# Mutations in a nanobody directed at a phage tail protein

A phenylalanine, the very last residue of the target chain, was the most distinctive feature of the site examined here. Around it lay strands bearing hydrophobic and charged side chains, and a helix running into a short loop. The target was a tail protein, or possibly one domain of it, from an unclassified Caudoviricetes phage, and the binder was a nanobody. All structures and outcomes were computed by a model, and none was tested experimentally.

Target sequence: MIKINGNEILKQPTSYNDDPETIKTDSFAIDGTIERQKYPDKKRVKLSYDRATPELVRYFKDLENQAQITFENNESVWGLLSFTGLITDFSVSEYRRGGDLLTELDVTIREF

Starting nanobody sequence: EVQLVESGGGLVQAGGSLRLSCVASGITDGLKIMAWYRQPPGNERDWVATIKNDYINYADSVKGRFTVSRDNAKNTLYLQMNSLEPEDTATYYCWDFDREIWGQGTLVTVSS

In silico complex, binder last:
């Protein structure tokens, strides 16, 4: 079950990805050689919807306007996923299929 | 190419204040979602504060003592640190969420 701010998500995503993002930074050692520094992975979640209603778009728009949110998923392949962060990307795309206008929604949530 | 450069670190006695700056160069569309992190010696990089539009979130450990601000005309992010404690000793980094880049860091040392 996916929860945002302690509440069950309005609609299950069509596609879900929570693979951690590895962050690496190069620095110079005293002798001028390059040292690669590794930092702990930051949690990142991407939610994709291939058919988003106006209600669902508004739901995520309201969340995007918040300074922080909590994200939980107890059914992740990584076990219990829980973090505090914010929505960093929110995109709405419209396309036509057989004359119908369809709305795609992509949301990215990132740990502080 | 976008680069972030922190400055303003130094040695300060407990109870003192410092103001850090993070100047972003090579930016054409302004600063969006920015953050301050800190890395105490021998420890992982910890989140300090995030600024998104007009709202700012702080880690509990710094709330009420640290203030984030920005000058959009100069593409500069600031961290005002008051009532500094020895546990605030760390290298402070700014982070750009959209571009996923770190600055080089500036060292803050708080002596007893």
């Amino acid at each position: 079950m996916i929860k945002i701010n302690g509440n069950e998500i309005l609609k299950q995503p069509t596609s879900y990805n929570d693979d951690p993002e590895t962050i690496k930074t190069d620095s110079f050692a005293i002798d001028g050689t390059i040292e690669r520094q590794k930092y702990p992975d930051k949690k990142r979640v991407k939610l994709s919807y291939d058919r988003a209603t106006p209600e669902l778009v508004r739901y995520f728009k309201d969340l995007e306007n918040q300074a922080q949110i909590t994200f939980e998923n107890n059914e992740s392949v990584w076990g219990l996923l829980s973090f505090t962060g914010l929505i960093t990307d929110f995109s709405v795309s419209e396309y036509r299929r057989g004359g119908d206008l369809l709305t795609e929604l992509d949301v990215t949530i990132r740990e502080f | 190419e976008v680069q972030l450069v922190e400055s303003g670190g130094g040695l300060v006695q407990a109870g003192g204040s410092l103001r850090l700056s993070c100047v972003a160069s090579g930016i054409t569309d302004g600063l969006k979602i920015m953050a301050w992190y800190r890395q105490p010696p021998g420890n992982e990089r910890d989140w300090v504060a995030t600024i998104k539009n007009d709202y700012i979130n702080y880690a509990d450990s710094v709330k009420g003592r640290f203030t984030v601000s920005r000058d959009n005309a100069k593409n500069t992010l600031y961290l005002q640190m008051n009532s500094l404690e020895p546990e605030d000793t760390a290298t402070y980094y700014c982070w750009d969420f959209d571009r996923e880049i770190w600055g080089q860091g500036t060292l803050v040392t708080v002596s007893s």

Residues were numbered sequentially along each chain, without an antibody numbering scheme. Each design was made from, and compared with, the best design so far, termed the template. The first template was the starting nanobody, which the model could not place reliably on the target.

## Phenylalanine 97 to leucine

Predicted affinity decreased following mutation of phenylalanine 97 to leucine in the binder's CDR3. An aromatic ring gave way to a smaller aliphatic group, but neither version had a dependable binding position, so contacts could not explain the loss.

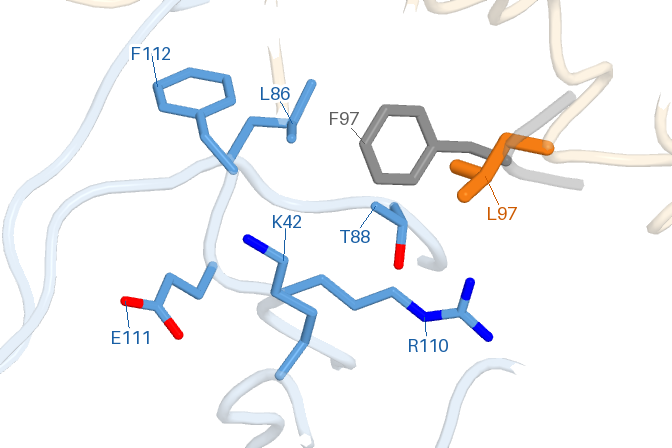
Phenylalanine 97 to leucine, with the old side chain in gray, the new one in orange and target residues, including Leu86, Arg110 and Phe112, in blue. Here and below, any dashes link polar atoms that lie close in one sampled model; only those that persist from model to model count as bonds in the text.

## Glutamate 100 to tyrosine

In this model, glutamate 100 to tyrosine appeared to leave the binder worse at binding the target. The mutation removed a negative charge from CDR3. The complex remained uncertain, and the template was kept.

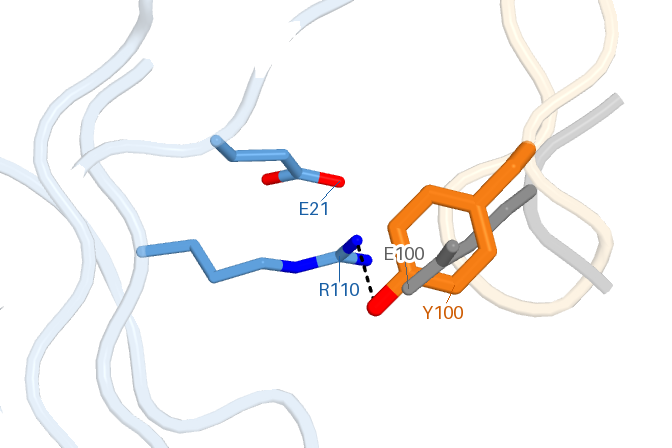
Glutamate 100 to tyrosine, shown with target Glu21 and Arg110.

## Asparagine 57 to tyrosine

Asparagine 57 to tyrosine, in CDR2, was a predicted setback. A large ring replaced a small amide without settling the nanobody on the target, leaving no reliable contacts to interpret.

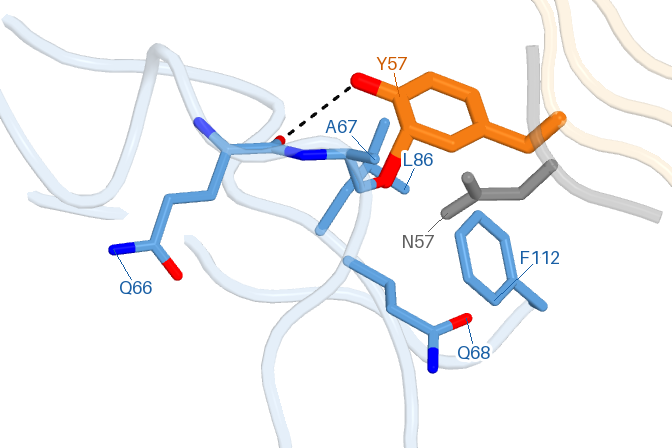
Asparagine 57 to tyrosine, shown with target Ala67, Gln68 and Phe112.

## Asparagine 57 to arginine

The asparagine 57 to arginine variant, modelled with the target, was seemingly a weaker binder. The long, positively charged side chain also left the arrangement of the two proteins unresolved.

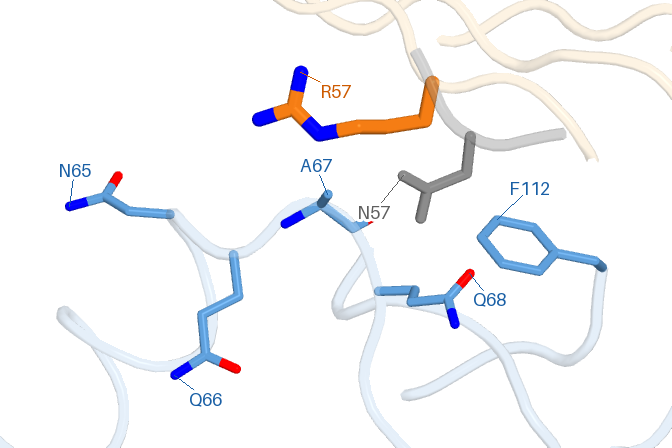
Asparagine 57 to arginine, shown with target Asn65, Ala67 and Gln68.

## Asparagine 57 to alanine

With asparagine 57 to alanine, the predicted association seemed to improve. The nanobody now took up a defined position, with Ala57 resting against target loop residues Ala67 and Gln68. Since asparagine, tyrosine and arginine had all fared worse, a small side chain probably allowed CDR2 to approach this loop more closely. This design became the template.

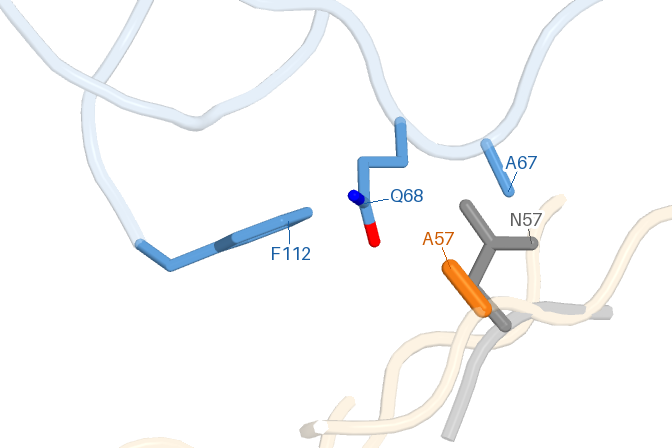
Asparagine 57 to alanine, shown with target Ala67, Gln68 and Phe112.

## Asparagine 53 to arginine and aspartate 98 to leucine

Together, asparagine 53 to arginine and aspartate 98 to leucine were predicted to enhance affinity. In CDR2, Asn53 had made no persistent contact, whereas Arg53 formed a salt bridge with Glu64 and a hydrogen bond with Asn65 on the target helix. In CDR3, Asp98 had grazed target Thr88, and Leu98 grazed both Thr88 and Arg110. This comparison could not separate the two contributions, and both mutations entered the template.

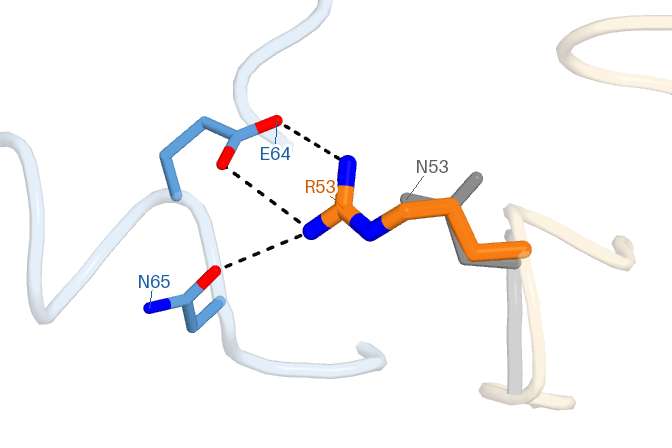
Asparagine 53 to arginine, shown with target Glu64 and Asn65.

## Isoleucine 33 to phenylalanine

Computed affinity fell sharply following isoleucine 33 to phenylalanine. Ile33, in CDR1, had lain against Leu86 and Thr88 on a target strand, and with phenylalanine the model lost a reliable placement of the binder. The ring was also hydrophobic, so its bulk or shape was the likely problem.

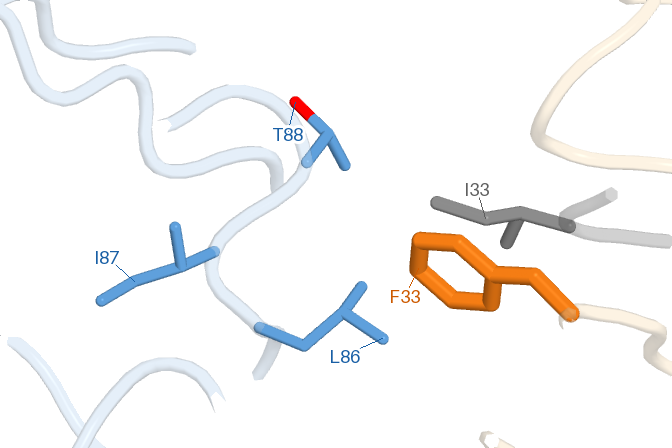
Isoleucine 33 to phenylalanine, shown with target Leu86, Ile87 and Thr88.

## Isoleucine 33 to arginine and arginine 53 to asparagine

In this model, isoleucine 33 to arginine with arginine 53 to asparagine appeared to leave the binder far worse at binding. The complex became ill-defined, retaining neither the packing of Ile33 on target Leu86 and Thr88 nor the bonds from Arg53 to the helix. A long, charged side chain plausibly fitted poorly at position 33, although that mutation was not tested alone.

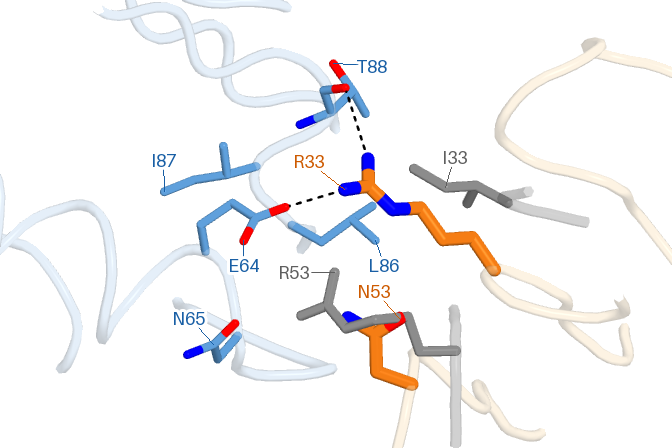
Isoleucine 33 to arginine and arginine 53 to asparagine, shown with target Glu64, Asn65, Leu86 and Thr88.

## Arginine 53 to asparagine and alanine 57 to asparagine

Arginine 53 to asparagine combined with alanine 57 to asparagine was a large predicted setback. In the template, Arg53 had engaged target Glu64 and Asn65, and Ala57 had touched Ala67, Gln68 and Phe112. With both starting residues restored, the binding position was again uncertain, as in every earlier design carrying Asn57.

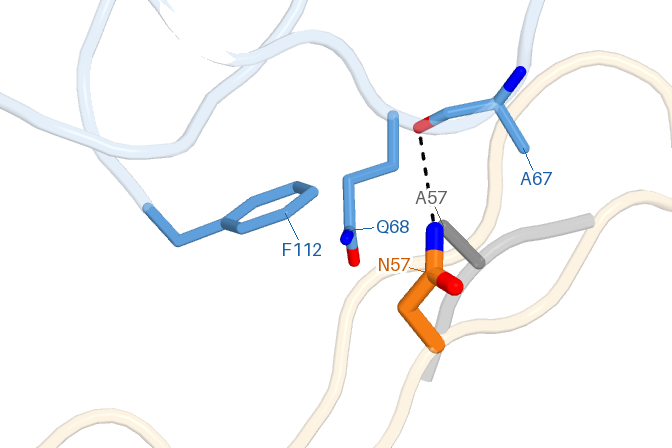
Alanine 57 to asparagine, shown with target Ala67, Gln68 and Phe112.

## Lysine 52 to glutamate

The modelled lysine 52 to glutamate variant was seemingly a much weaker binder. Lys52, in CDR2, had formed a salt bridge with target Glu64, hydrogen-bonded to the backbone of Glu64 and Ile87, and lain along Leu86. The variant had no dependable placement. A carboxylate could not donate those hydrogen bonds and would be expected to repel Glu64, which probably accounted for the loss.

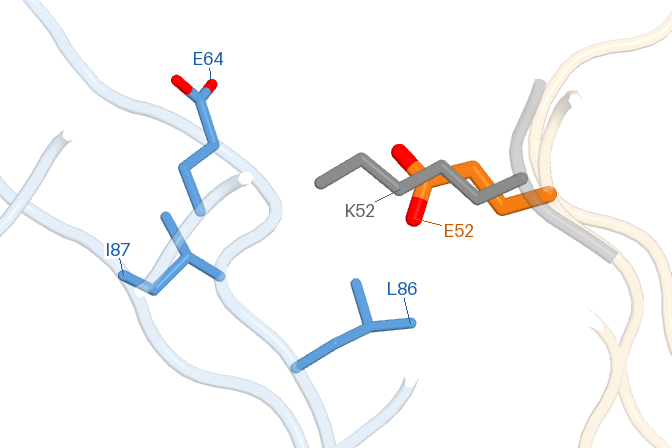
Lysine 52 to glutamate, shown with target Glu64, Leu86 and Ile87.

## Leucine 98 to tryptophan

With leucine 98 to tryptophan, the computed association seemed to deteriorate. Leu98 had brushed target Thr88 and Arg110, but Trp98 found no lasting contact, and the neighbouring Phe97 lost its packing against Arg110. The bulky indole may have disturbed the way CDR3 lay on the target.

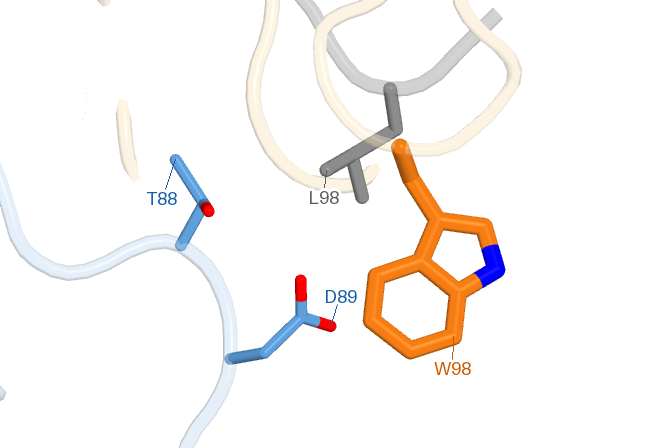
Leucine 98 to tryptophan, shown with target Thr88 and Asp89.

## Arginine 53 to asparagine

Arginine 53 to asparagine alone was predicted to be roughly neutral for affinity. The bonds to target Glu64 and Asn65 disappeared, as did the salt bridge from binder Lys52 to Glu64, so the contacts did not explain this tolerance. The result suggested that Leu98 had supplied most of the earlier paired gain, and that the two large losses involving Asn53 arose mainly at positions 33 and 57. The template kept Arg53.

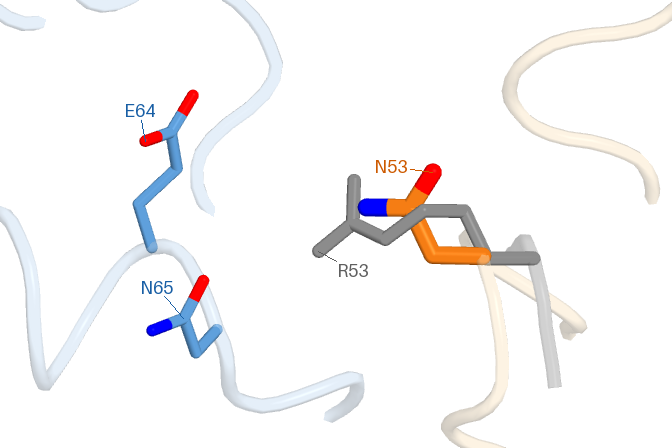
Arginine 53 to asparagine, shown with target Glu64 and Asn65.

## Tyrosine 55 to leucine

Predicted affinity increased greatly following tyrosine 55 to leucine in CDR2. Tyr55 had rested on target Asn65 and Ala67, and Leu55 kept both contacts while adding Gln66. A branched, nonpolar side chain seemingly followed the turn from helix to loop better than a flat ring did. This design became the template.

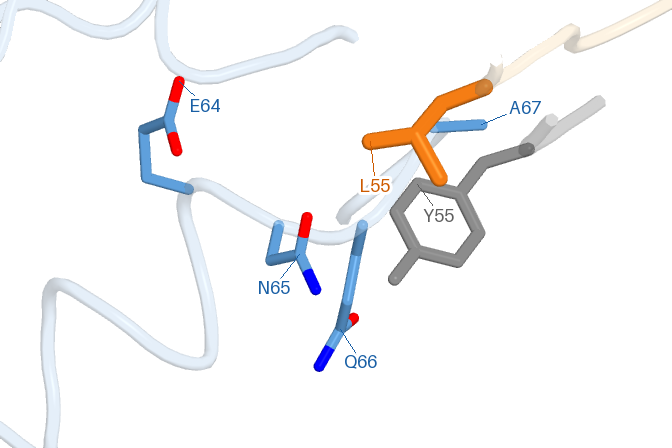
Tyrosine 55 to leucine, shown with target Asn65, Gln66 and Ala67.

## Threonine 50 to proline and leucine 55 to tyrosine

In this model, threonine 50 to proline with leucine 55 to tyrosine appeared to weaken binding. Pro50, in CDR2, touched target Phe112 as threonine had, but Tyr55 kept only Asn65 of leucine's three partners. Binder Ala57 lost Phe112 and Phe97 lost Arg110. New contacts from Ile33 to target Leu86, Arg53 to the Glu64 backbone and Ala57 to Gln68 evidently did not compensate. The return of tyrosine could have sufficed for the loss, leaving the effect of proline unknown.

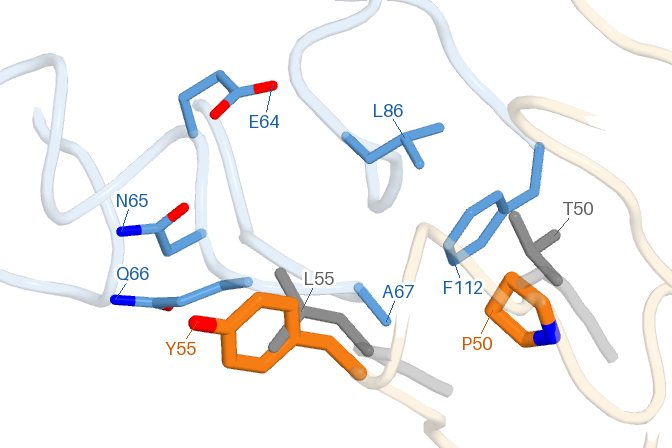
Threonine 50 to proline and leucine 55 to tyrosine, shown with target Asn65, Gln66, Ala67 and Phe112.

## Leucine 55 to glutamate

Leucine 55 to glutamate was a computed setback. Glu55 retained target Ala67 but lost Asn65 and Gln66. Elsewhere, binder Ile33 moved from Thr88 to Leu86, Lys52 moved from Leu86 to Ala67, Arg53 gained a hydrogen bond to the Glu64 backbone, and Ala57 lost Phe112. A charged group apparently could not replace leucine's nonpolar packing.

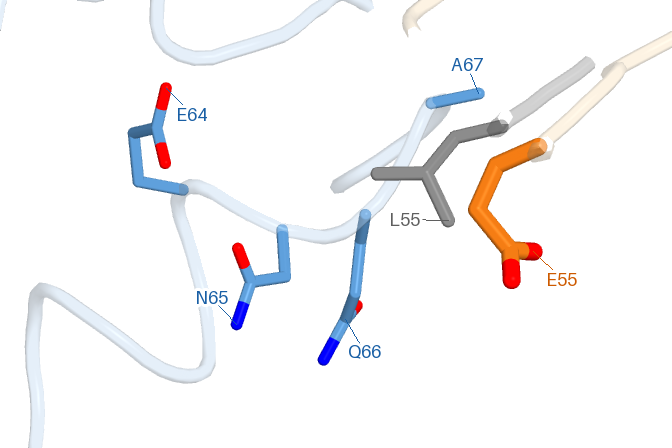
Leucine 55 to glutamate, shown with target Glu64, Asn65, Gln66 and Ala67.

## Arginine 53 to asparagine and alanine 57 to serine

The variant with arginine 53 to asparagine and alanine 57 to serine was seemingly a weaker binder in the model. Asn53 again lost hold of the target helix, while Ser57 kept alanine's contact with Phe112 but not with Ala67. Because Asn53 had been tolerated in the previous template, the added hydroxyl was the likelier cause, although it was not tested alone.

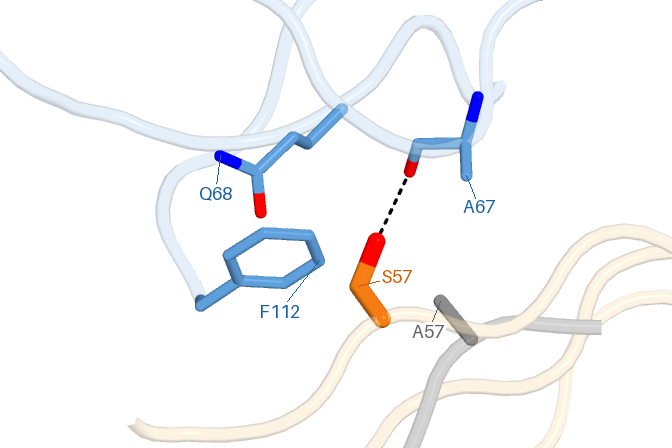
Alanine 57 to serine, shown with target Ala67, Gln68 and Phe112.

## Leucine 55 to serine

With leucine 55 to serine, the predicted association seemed to decline. Ser55 touched target Ala67 and hydrogen-bonded to its backbone, but no longer reached Asn65 or Gln66. Binder Ile33, Lys52 and Arg53 gained the same contacts as in the Glu55 design, while Lys52 lost Leu86, Ala57 lost Phe112, and Glu100 lost a salt bridge to Arg44. The new hydrogen bond was apparently worth less than leucine's broader packing.

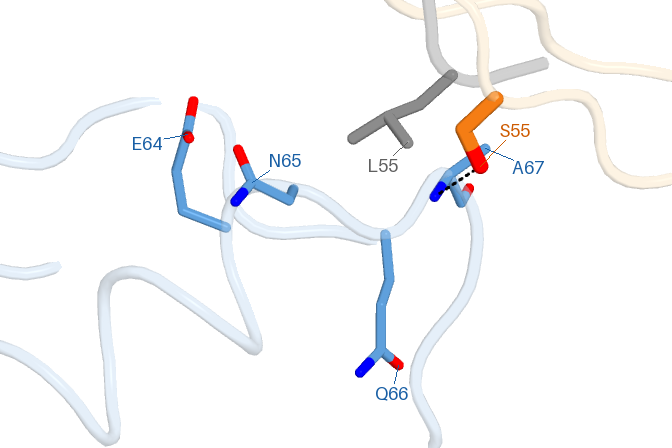
Leucine 55 to serine, shown with target Asn65, Gln66 and Ala67.

## The final design

The best design overall carried four mutations: asparagine 53 to arginine, tyrosine 55 to leucine, asparagine 57 to alanine and aspartate 98 to leucine. It was predicted to bind far better than the starting nanobody, and its interface was modelled with confidence.

Final nanobody sequence: EVQLVESGGGLVQAGGSLRLSCVASGITDGLKIMAWYRQPPGNERDWVATIKRDLIAYADSVKGRFTVSRDNAKNTLYLQMNSLEPEDTATYYCWDFLREIWGQGTLVTVSS

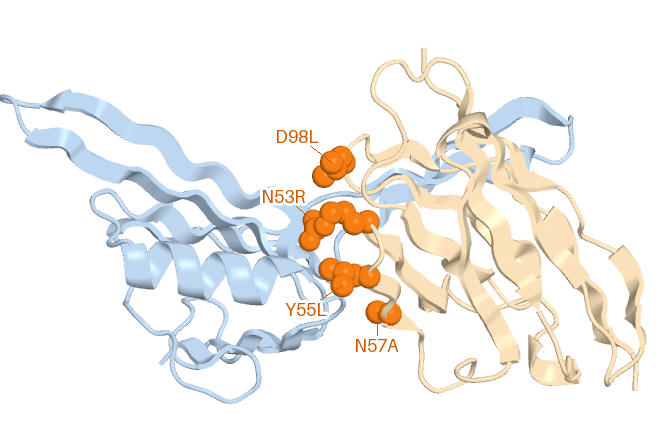
The final complex, with the target in pale blue, the binder in pale orange and the side chains that differ from the start as orange spheres.

## What the predictions favored

The predictions favored enclosing the target's terminal Phe112 with binder Tyr37, Trp47, Thr50, Ala57 and Phe97, although the two framework aromatics were never varied. Along the target's helix and loop, they favored a very small nonpolar residue at binder position 57 and a branched aliphatic one at 55. Position 52 called for a positive hydrogen-bond donor facing target Glu64 and the Ile87 backbone, whereas the arginine at 53 appeared dispensable.

Against the target strands, the preferred binder residues were a compact isoleucine at 33, beside Thr88, and a moderately sized leucine at 98. An aromatic ring at 97 covered target Leu86 and Arg110, and an acidic side chain at 100 paired with Arg44 and Arg110, though replacements at both were tried only before the complex was well defined. The predictions argued against bulky side chains at 33, 57 and 98, a negative charge at 52, and aromatic, acidic or small polar residues at 55.